The target was the C-terminal domain-containing protein of transcriptional coactivator p15 (PC4) from Pteriomorphia: MENARCNIELNNNRFVQAKEWKDQIRIDVREWELKDGKLIPTRKGISLSLNRWKLLTNSFDKLDQALAEQKDHSSHLGENVYSSVQARANCVNIRQYWLPPNETEVVPTRKGITLRPGEYAKLKDVV

The starting design was an 84-residue minibinder: DPDIETYNASEALGLDDFAMYGGYSAAELRVNRKTGKAELIFKKEDDPGKAERHPFTLKPVKSYREMLEQANDFADEVWRNLFQ

Structure prediction before any mutation:
């Protein structure tokens, strides 16, 4: 919102913004909510470095194929961040995971967003 | 206090969003499991002595994951208060 170099609406108060933070460009994909007539960011989102953004865009073909074939898919974007298709839910998920102490499998954090096919299509158009 | 447990919560809470919007460098969760008194503690990037402590009540939990879910629910409140 503030200080964004670009701001593109995906639908349902979800936006892609290019922002500068600590002298680096971040691509923030996030759900916003109205609070007293003002849009504020929610925690349903993720801020990607340009390198991870590139890995995400490189995964679009496989995400597209997974949606079309109704098959689960997951692509690693580095540092426990993944893009995935959840075929049963018919959605694209971009999310950070973490490994809790004394466990063997990563679990999702709230740092992420799940996009409907139309929102995902608009995300691809930003490229 | 032997009933106090402290956990690194930075990864579980997705700290870098709190860092970007709030200037925080670390998050800890302190819990007294006997009383249910808990705190989310956010440390500031430029001043380790300026921790923000946010108390809340932890309802009984069966697992570490359930505890983190309650902490994350409370962290949503802390998050929204950044934008008043």
């Amino acid at each position: 919102m503030e200080n964004a170099r670009c701001n593109i609406e995906l639908n349902n108060n979800r936006f892609v913004q290019a922002k500068e933070w600590k002298d680096q460009i971040r691509i923030d994909v996030r759900e916003w909510e109205l609070k007293d007539g003002k849009l504020i960011p929610t925690r349903k989102g993720i801020s990607l470095s340009l390198n991870r953004w590139k890995l995400l865009t490189n995964s679009f073909d496989k995400l597209d194929q997974a949606l079309a074939e109704q098959k689960d898919h997951s692509s690693h974007l580095g540092e426990n961040v993944y893009s995935s298709v959840q075929a049963r839910a018919n959605c694209v998920n971009i999310r950070q995971y973490w490994l809790p102490p004394n466990e063997t499998e990563v679990v999702p954090t709230r740092k992420g967003i799940t996009l409907r096919p139309g929102e995902y299509a608009k995300l691809k158009d930003v490229v | 206090d032997p009933d106090i447990e402290t956990y690194n919560a930075s990864e579980a809470l997705g700290l870098d969003d709190f860092a970007m919007y709030g200037g925080y460098s670390a998050a800890e969760l302190r819990v007294n499991r006997k009383t249910g008194k808990a705190e989310l503690i956010f440390k500031k990037e430029d001043d380790p002595g300026k921790a923000e402590r946010h108390p809340f009540t932890l309802k009984p939990v069966k697992s570490y994951r359930e505890m983190l879910e309650q902490a994350n629910d409370f962290a949503d409140e802390v998050w929204r208060n950044l934008f008043q």

The site lay across target strands and loops, combining basic residues (R30, R43, R110, K111) with nonpolar surfaces around W21, P41 and W98. All structures and effects on binding were computed rather than measured. Each candidate was compared with its parent sequence, the best design up to that point, and substitutions were carried forward only where stated.

## Candidate 1: R65A+N72E+A75F

In binder helix 3, R65 formed a salt bridge with target E103, N72 hydrogen-bonded to target R43 and R110, and A75 grazed target R43. Together the substitutions produced much looser predicted binding. E72 formed salt bridges with both arginines and F75 rested against R43, but the E103 bridge and the N72 hydrogen bonds disappeared. Those losses may have been responsible, although no substitution was isolated.

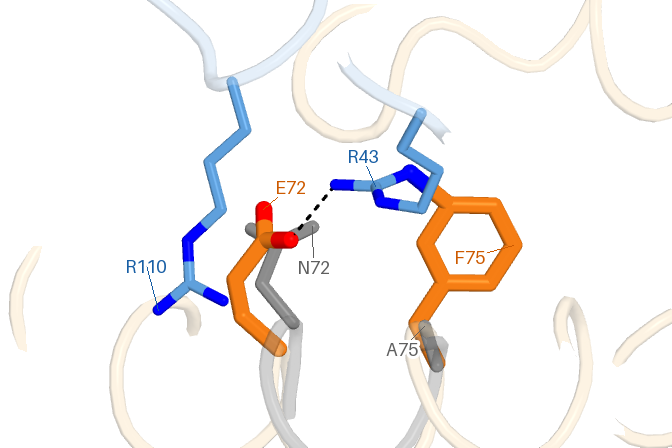
N72E+A75F is shown with target R43 and R110, with old side chains gray, new ones orange and target residues blue. Throughout, dashed lines are the polar contacts of just the one model drawn; the text counts only contacts that most of the models share.

## Candidate 2: E69D

E69, in binder helix 3, made a salt bridge and a backbone hydrogen bond with target R110. Computed scoring placed E69D level with the parent sequence. The shorter aspartate kept only the hydrogen bond, suggesting that this bridge was dispensable.

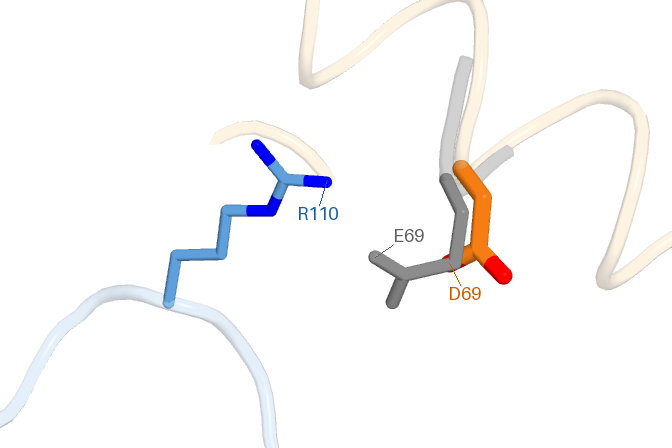
E69D is shown with target R110.

## Candidate 3: Y21F

Y21, in binder helix 2, hydrogen-bonded to target K19 and lay against target P41. Y21F was predicted to be affinity-neutral. Removing the hydroxyl cost the hydrogen bond, but the ring contacted target R30 and P41, which apparently sufficed.

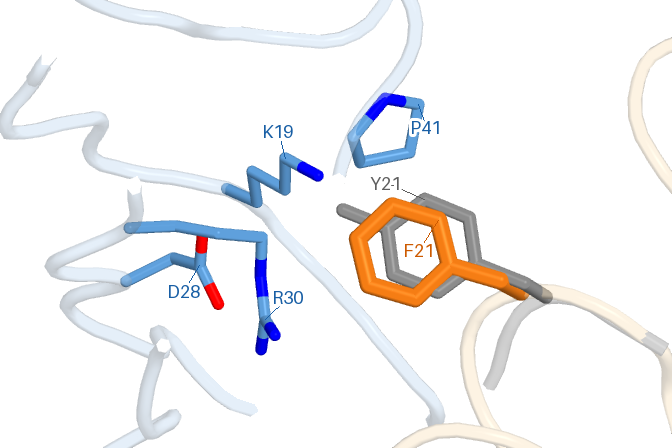
Y21F is shown with target K19, D28, R30 and P41.

## Candidate 4: G14Y

Binder loop residue G14 made only glancing contact with target K111. Modelling indicated that G14Y would probably compromise binding. The tyrosine reached target T109, R110 and K111, but binder D17 and Y64 lost packing against target K111 and P100, respectively. The added bulk may have disturbed the surrounding fit.

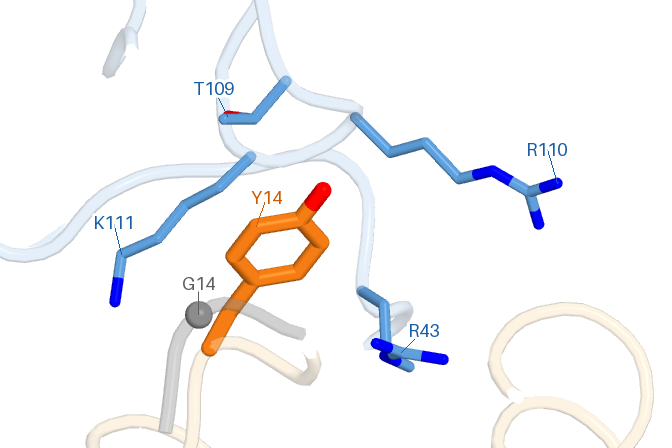
G14Y is shown with target R43, T109, R110 and K111.

## Candidate 5: S10F+K37E+Y64L

Binder S10 (helix 1) and K37 (strand 3) had no persistent target contacts, while Y64 (helix 3) lay against target W98, P100 and P101. The binder carrying all three substitutions outperformed the parent sequence in predicted binding and replaced it. F10 gained a backbone hydrogen bond to target Q96, L64 stayed against W98 and P100, and E37 remained unengaged. The gain could not be assigned to any one substitution.

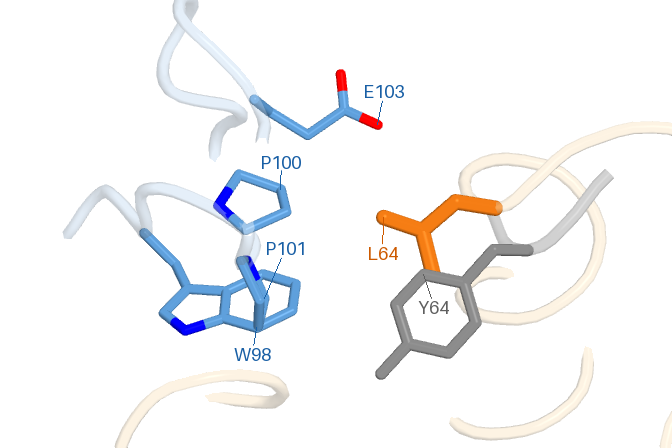
Y64L is shown with target W98, P100, P101 and E103.

## Candidate 6: L13F

L13, in binder helix 1, made a backbone hydrogen bond with target R43. The computed verdict on L13F was that it destabilized binding. That bond survived and binder E11 gained one to target Q96, but binder Y7 lost contact with target P101. The aromatic ring probably fitted less well than leucine.

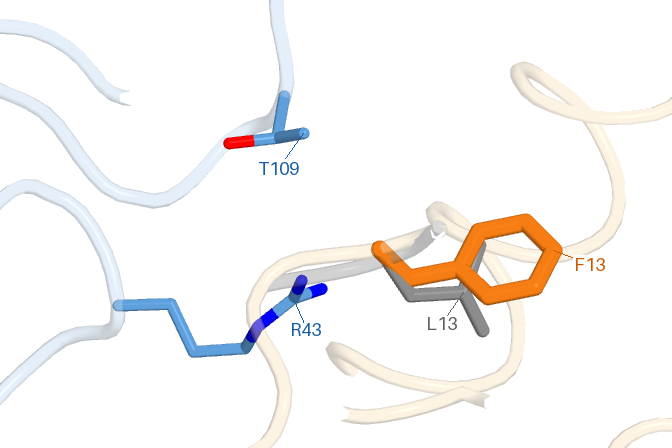
L13F is shown with target R43 and T109.

## Candidate 7: F10M

Binder F10 made a backbone hydrogen bond with target Q96. Compared with the parent sequence, F10M produced equivalent predicted binding. Methionine only brushed Q96, and binder Y7 lost contact with target P101, so neither interaction appeared essential.

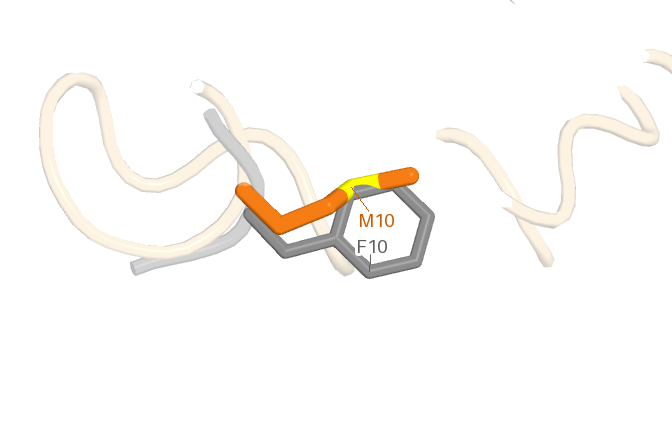
F10M is shown in close-up.

## Candidate 8: L64V+W79L+F83M

Along binder helix 3, L64 contacted target W98 and P100, and F83 contacted target I40 and P41. Binder W79 covered target P41, T42 and R43 and hydrogen-bonded to the P41 backbone. Computed scoring placed the combination level with the parent sequence. V64 retained only P100, L79 only R43, and M83 both partners, while binder F10 lost its bond to target Q96. New contacts from binder D17 to target I46 and S47 may have compensated.

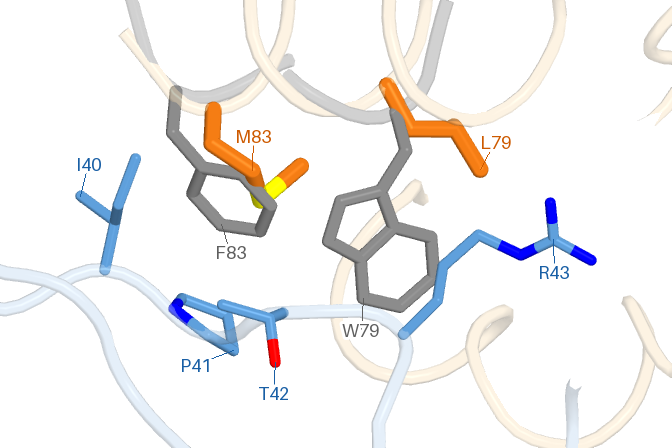
W79L+F83M is shown with target I40, P41, T42 and R43.

## Candidate 9: G14A

In the parent sequence, G14 lightly contacted target Q96, T109 and K111. G14A was predicted to be affinity-reducing. Alanine settled against T109 and K111, but binder Y7, F10 and L15 lost contacts with target P101, Q96 and R43, respectively. Since both alanine and tyrosine fared poorly, this loop probably depended on glycine's small size or backbone freedom.

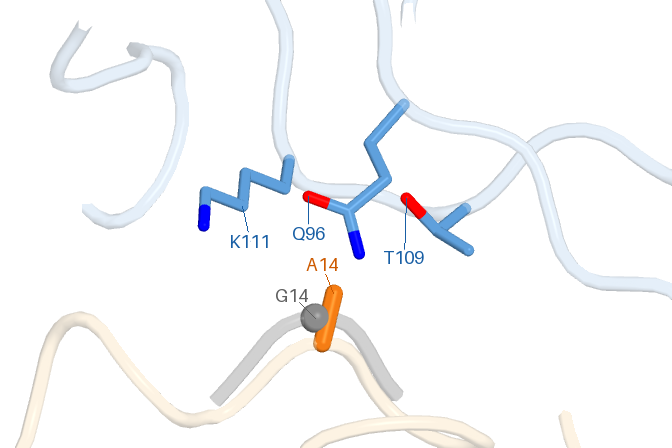
G14A is shown with target Q96, T109 and K111.

## Candidate 10: L13W

Binder L13 engaged target R43 through a backbone hydrogen bond. Modelling indicated that L13W would severely compromise binding. Tryptophan lost that bond, binder Y7 left target W98 and P101, and binder F10 lost its bond to target Q96. Binder L64 and R65 gained contacts with target P101 and V107, respectively, suggesting that the large ring shifted how the binder sat.

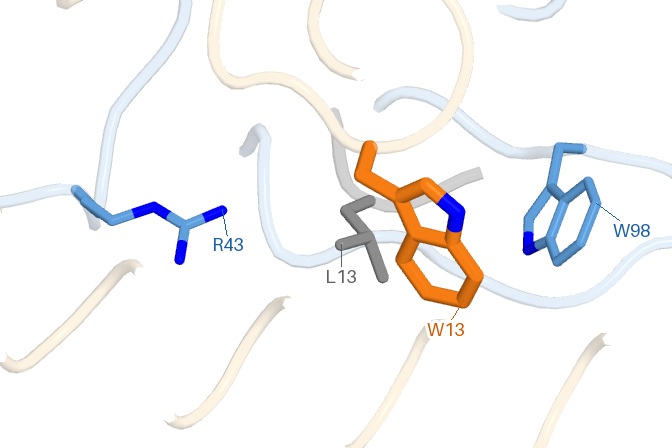
L13W is shown with target R43 and W98.

## Candidate 11: E11N+L13W+F83V

Binder E11 (helix 1) skimmed target Q96, W98 and T109, L13 hydrogen-bonded to target R43, and F83 lay against target I40 and P41. The binder carrying these substitutions greatly underperformed the parent sequence in predicted binding. N11 remained peripheral, W13 kept the backbone bond, and V83 retained only P41. Binder Y7, F10 and L15 lost contacts, while M20, L64 and R65 gained some. L13W could have accounted for the decline, given its large effect alone.

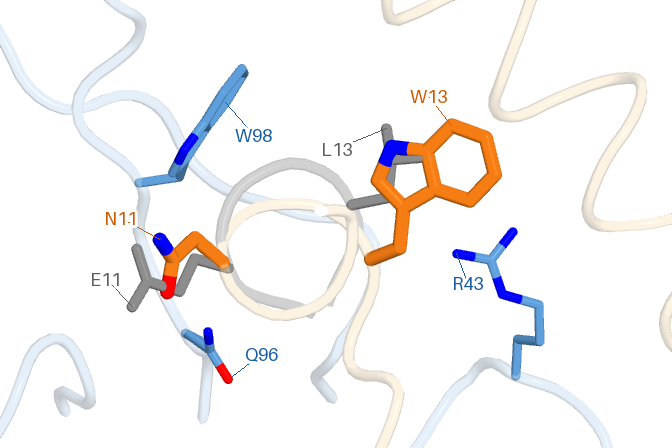
E11N+L13W is shown with target R43, Q96 and W98.

## Candidate 12: L15W

L15, in binder helix 2, rested against target R43. L15W was computed to be destabilizing for binding. Tryptophan kept that contact, and binder D17 and F18 gained contacts with target S47 and R43, respectively, while binder F10 lost its bond to target Q96. These changes did not clearly explain the result.

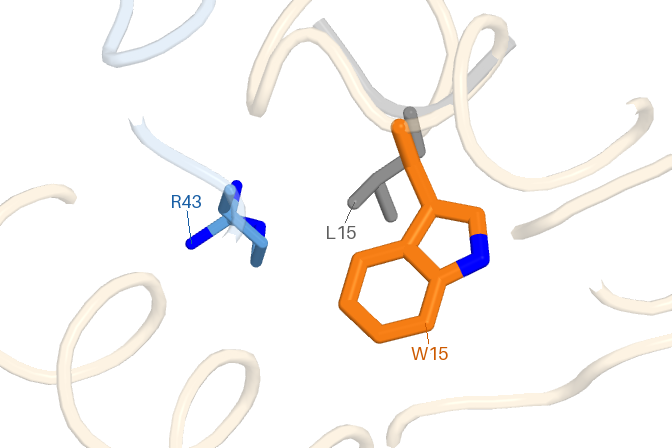
L15W is shown with target R43.

## Candidate 13: F18L

F18, in binder helix 2, had no lasting target contact in the parent sequence. F18L produced tighter predicted binding and was carried forward. Leucine was likewise unengaged, but binder M20 and R80 gained packing against target R26 and E33, respectively. The benefit was probably indirect, perhaps through better seating of helix 2.

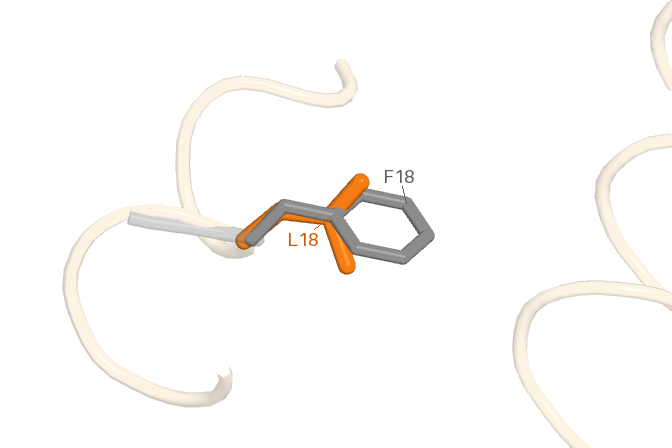
F18L is shown in close-up.

## Candidate 14: W79E

Binder W79 hydrogen-bonded to the backbone of target P41 and covered target T42 and R43. Computed scoring placed W79E far below the parent sequence. Glutamate retained only R43, and binder R80 lost its packing against target E33 and its bond to target K35. Because leucine had been tolerated in candidate 8, albeit with other substitutions, nonpolar character may have mattered more than the tryptophan hydrogen bond.

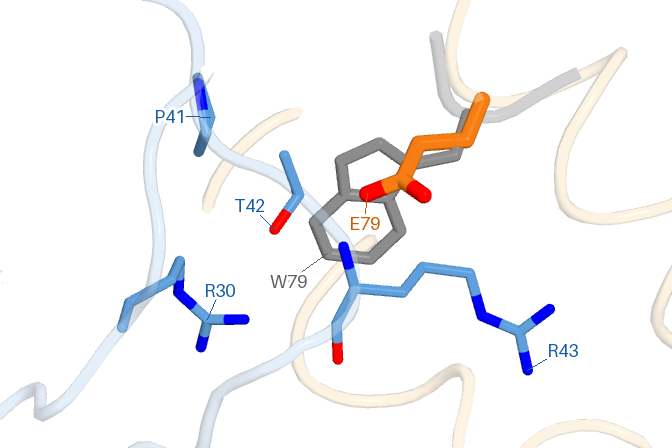
W79E is shown with target R30, P41, T42 and R43.

## Candidate 15: L64I

Binder L64 lay against target W98 and P100. L64I was predicted to be affinity-neutral. Isoleucine kept both contacts, consistent with a nonpolar patch that accepted either branching pattern.

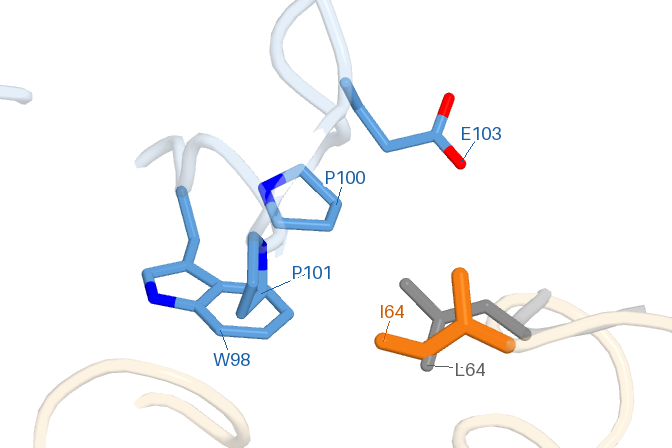
L64I is shown with target W98, P100, P101 and E103.

## Candidate 16: F83L

F83, at the end of binder helix 3, contacted target I40 and P41. Modelling indicated that F83L would probably improve binding, and it was retained. Leucine only grazed those residues, while binder D17 gained packing against target S47. Binder Q84 took over hydrogen bonding to target K35 from binder R80, which also lost packing against target E33. The smaller side chain may have let the helix end settle more favorably.

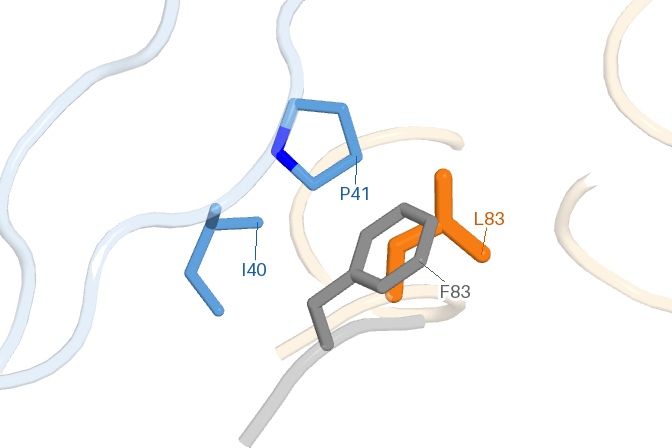
F83L is shown with target I40 and P41.

## Final design and target preferences

Candidate 16, carrying S10F+F18L+K37E+Y64L+F83L, was the best design and far exceeded the start in predicted binding: DPDIETYNAFEALGLDDLAMYGGYSAAELRVNRKTGEAELIFKKEDDPGKAERHPFTLKPVKSLREMLEQANDFADEVWRNLLQ

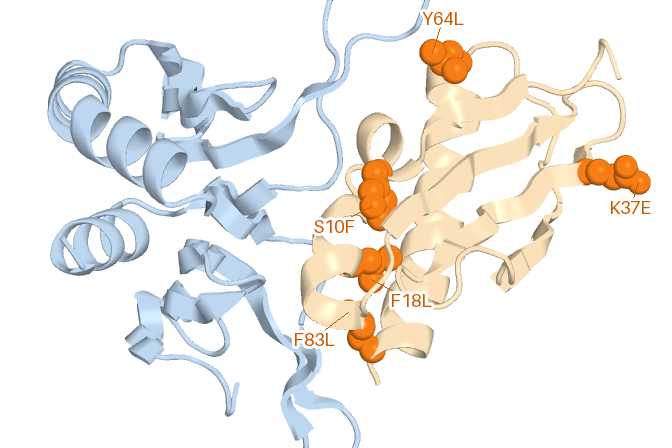
The whole final complex is shown with the target pale blue, the binder pale orange and side chains that differ from the start as orange spheres.

The predictions favored acidic binder residues facing the target's basic surface: D16 and D17 at target K111, D17 also at R30, D73 and D76 at R110, and D76 also at R43. These persisted but were never varied. Binder N72 supplied hydrogen bonds to target R43 and R110, although its contribution was not isolated.

Nonpolar packing came from binder A19 and M20 at target W21, and from binder Y7, A12, L64 and L68 at target W98. On the binder, the predictions accepted tyrosine or phenylalanine at 21 and leucine or isoleucine at 64. They favored a sizeable nonpolar residue at 79, glycine at 14, and leucine over the aromatic residues compared at 13, 15, 18 and 83. They disfavored an acid at 79 and added bulk at positions 13 to 15, even where that bulk created new target contacts.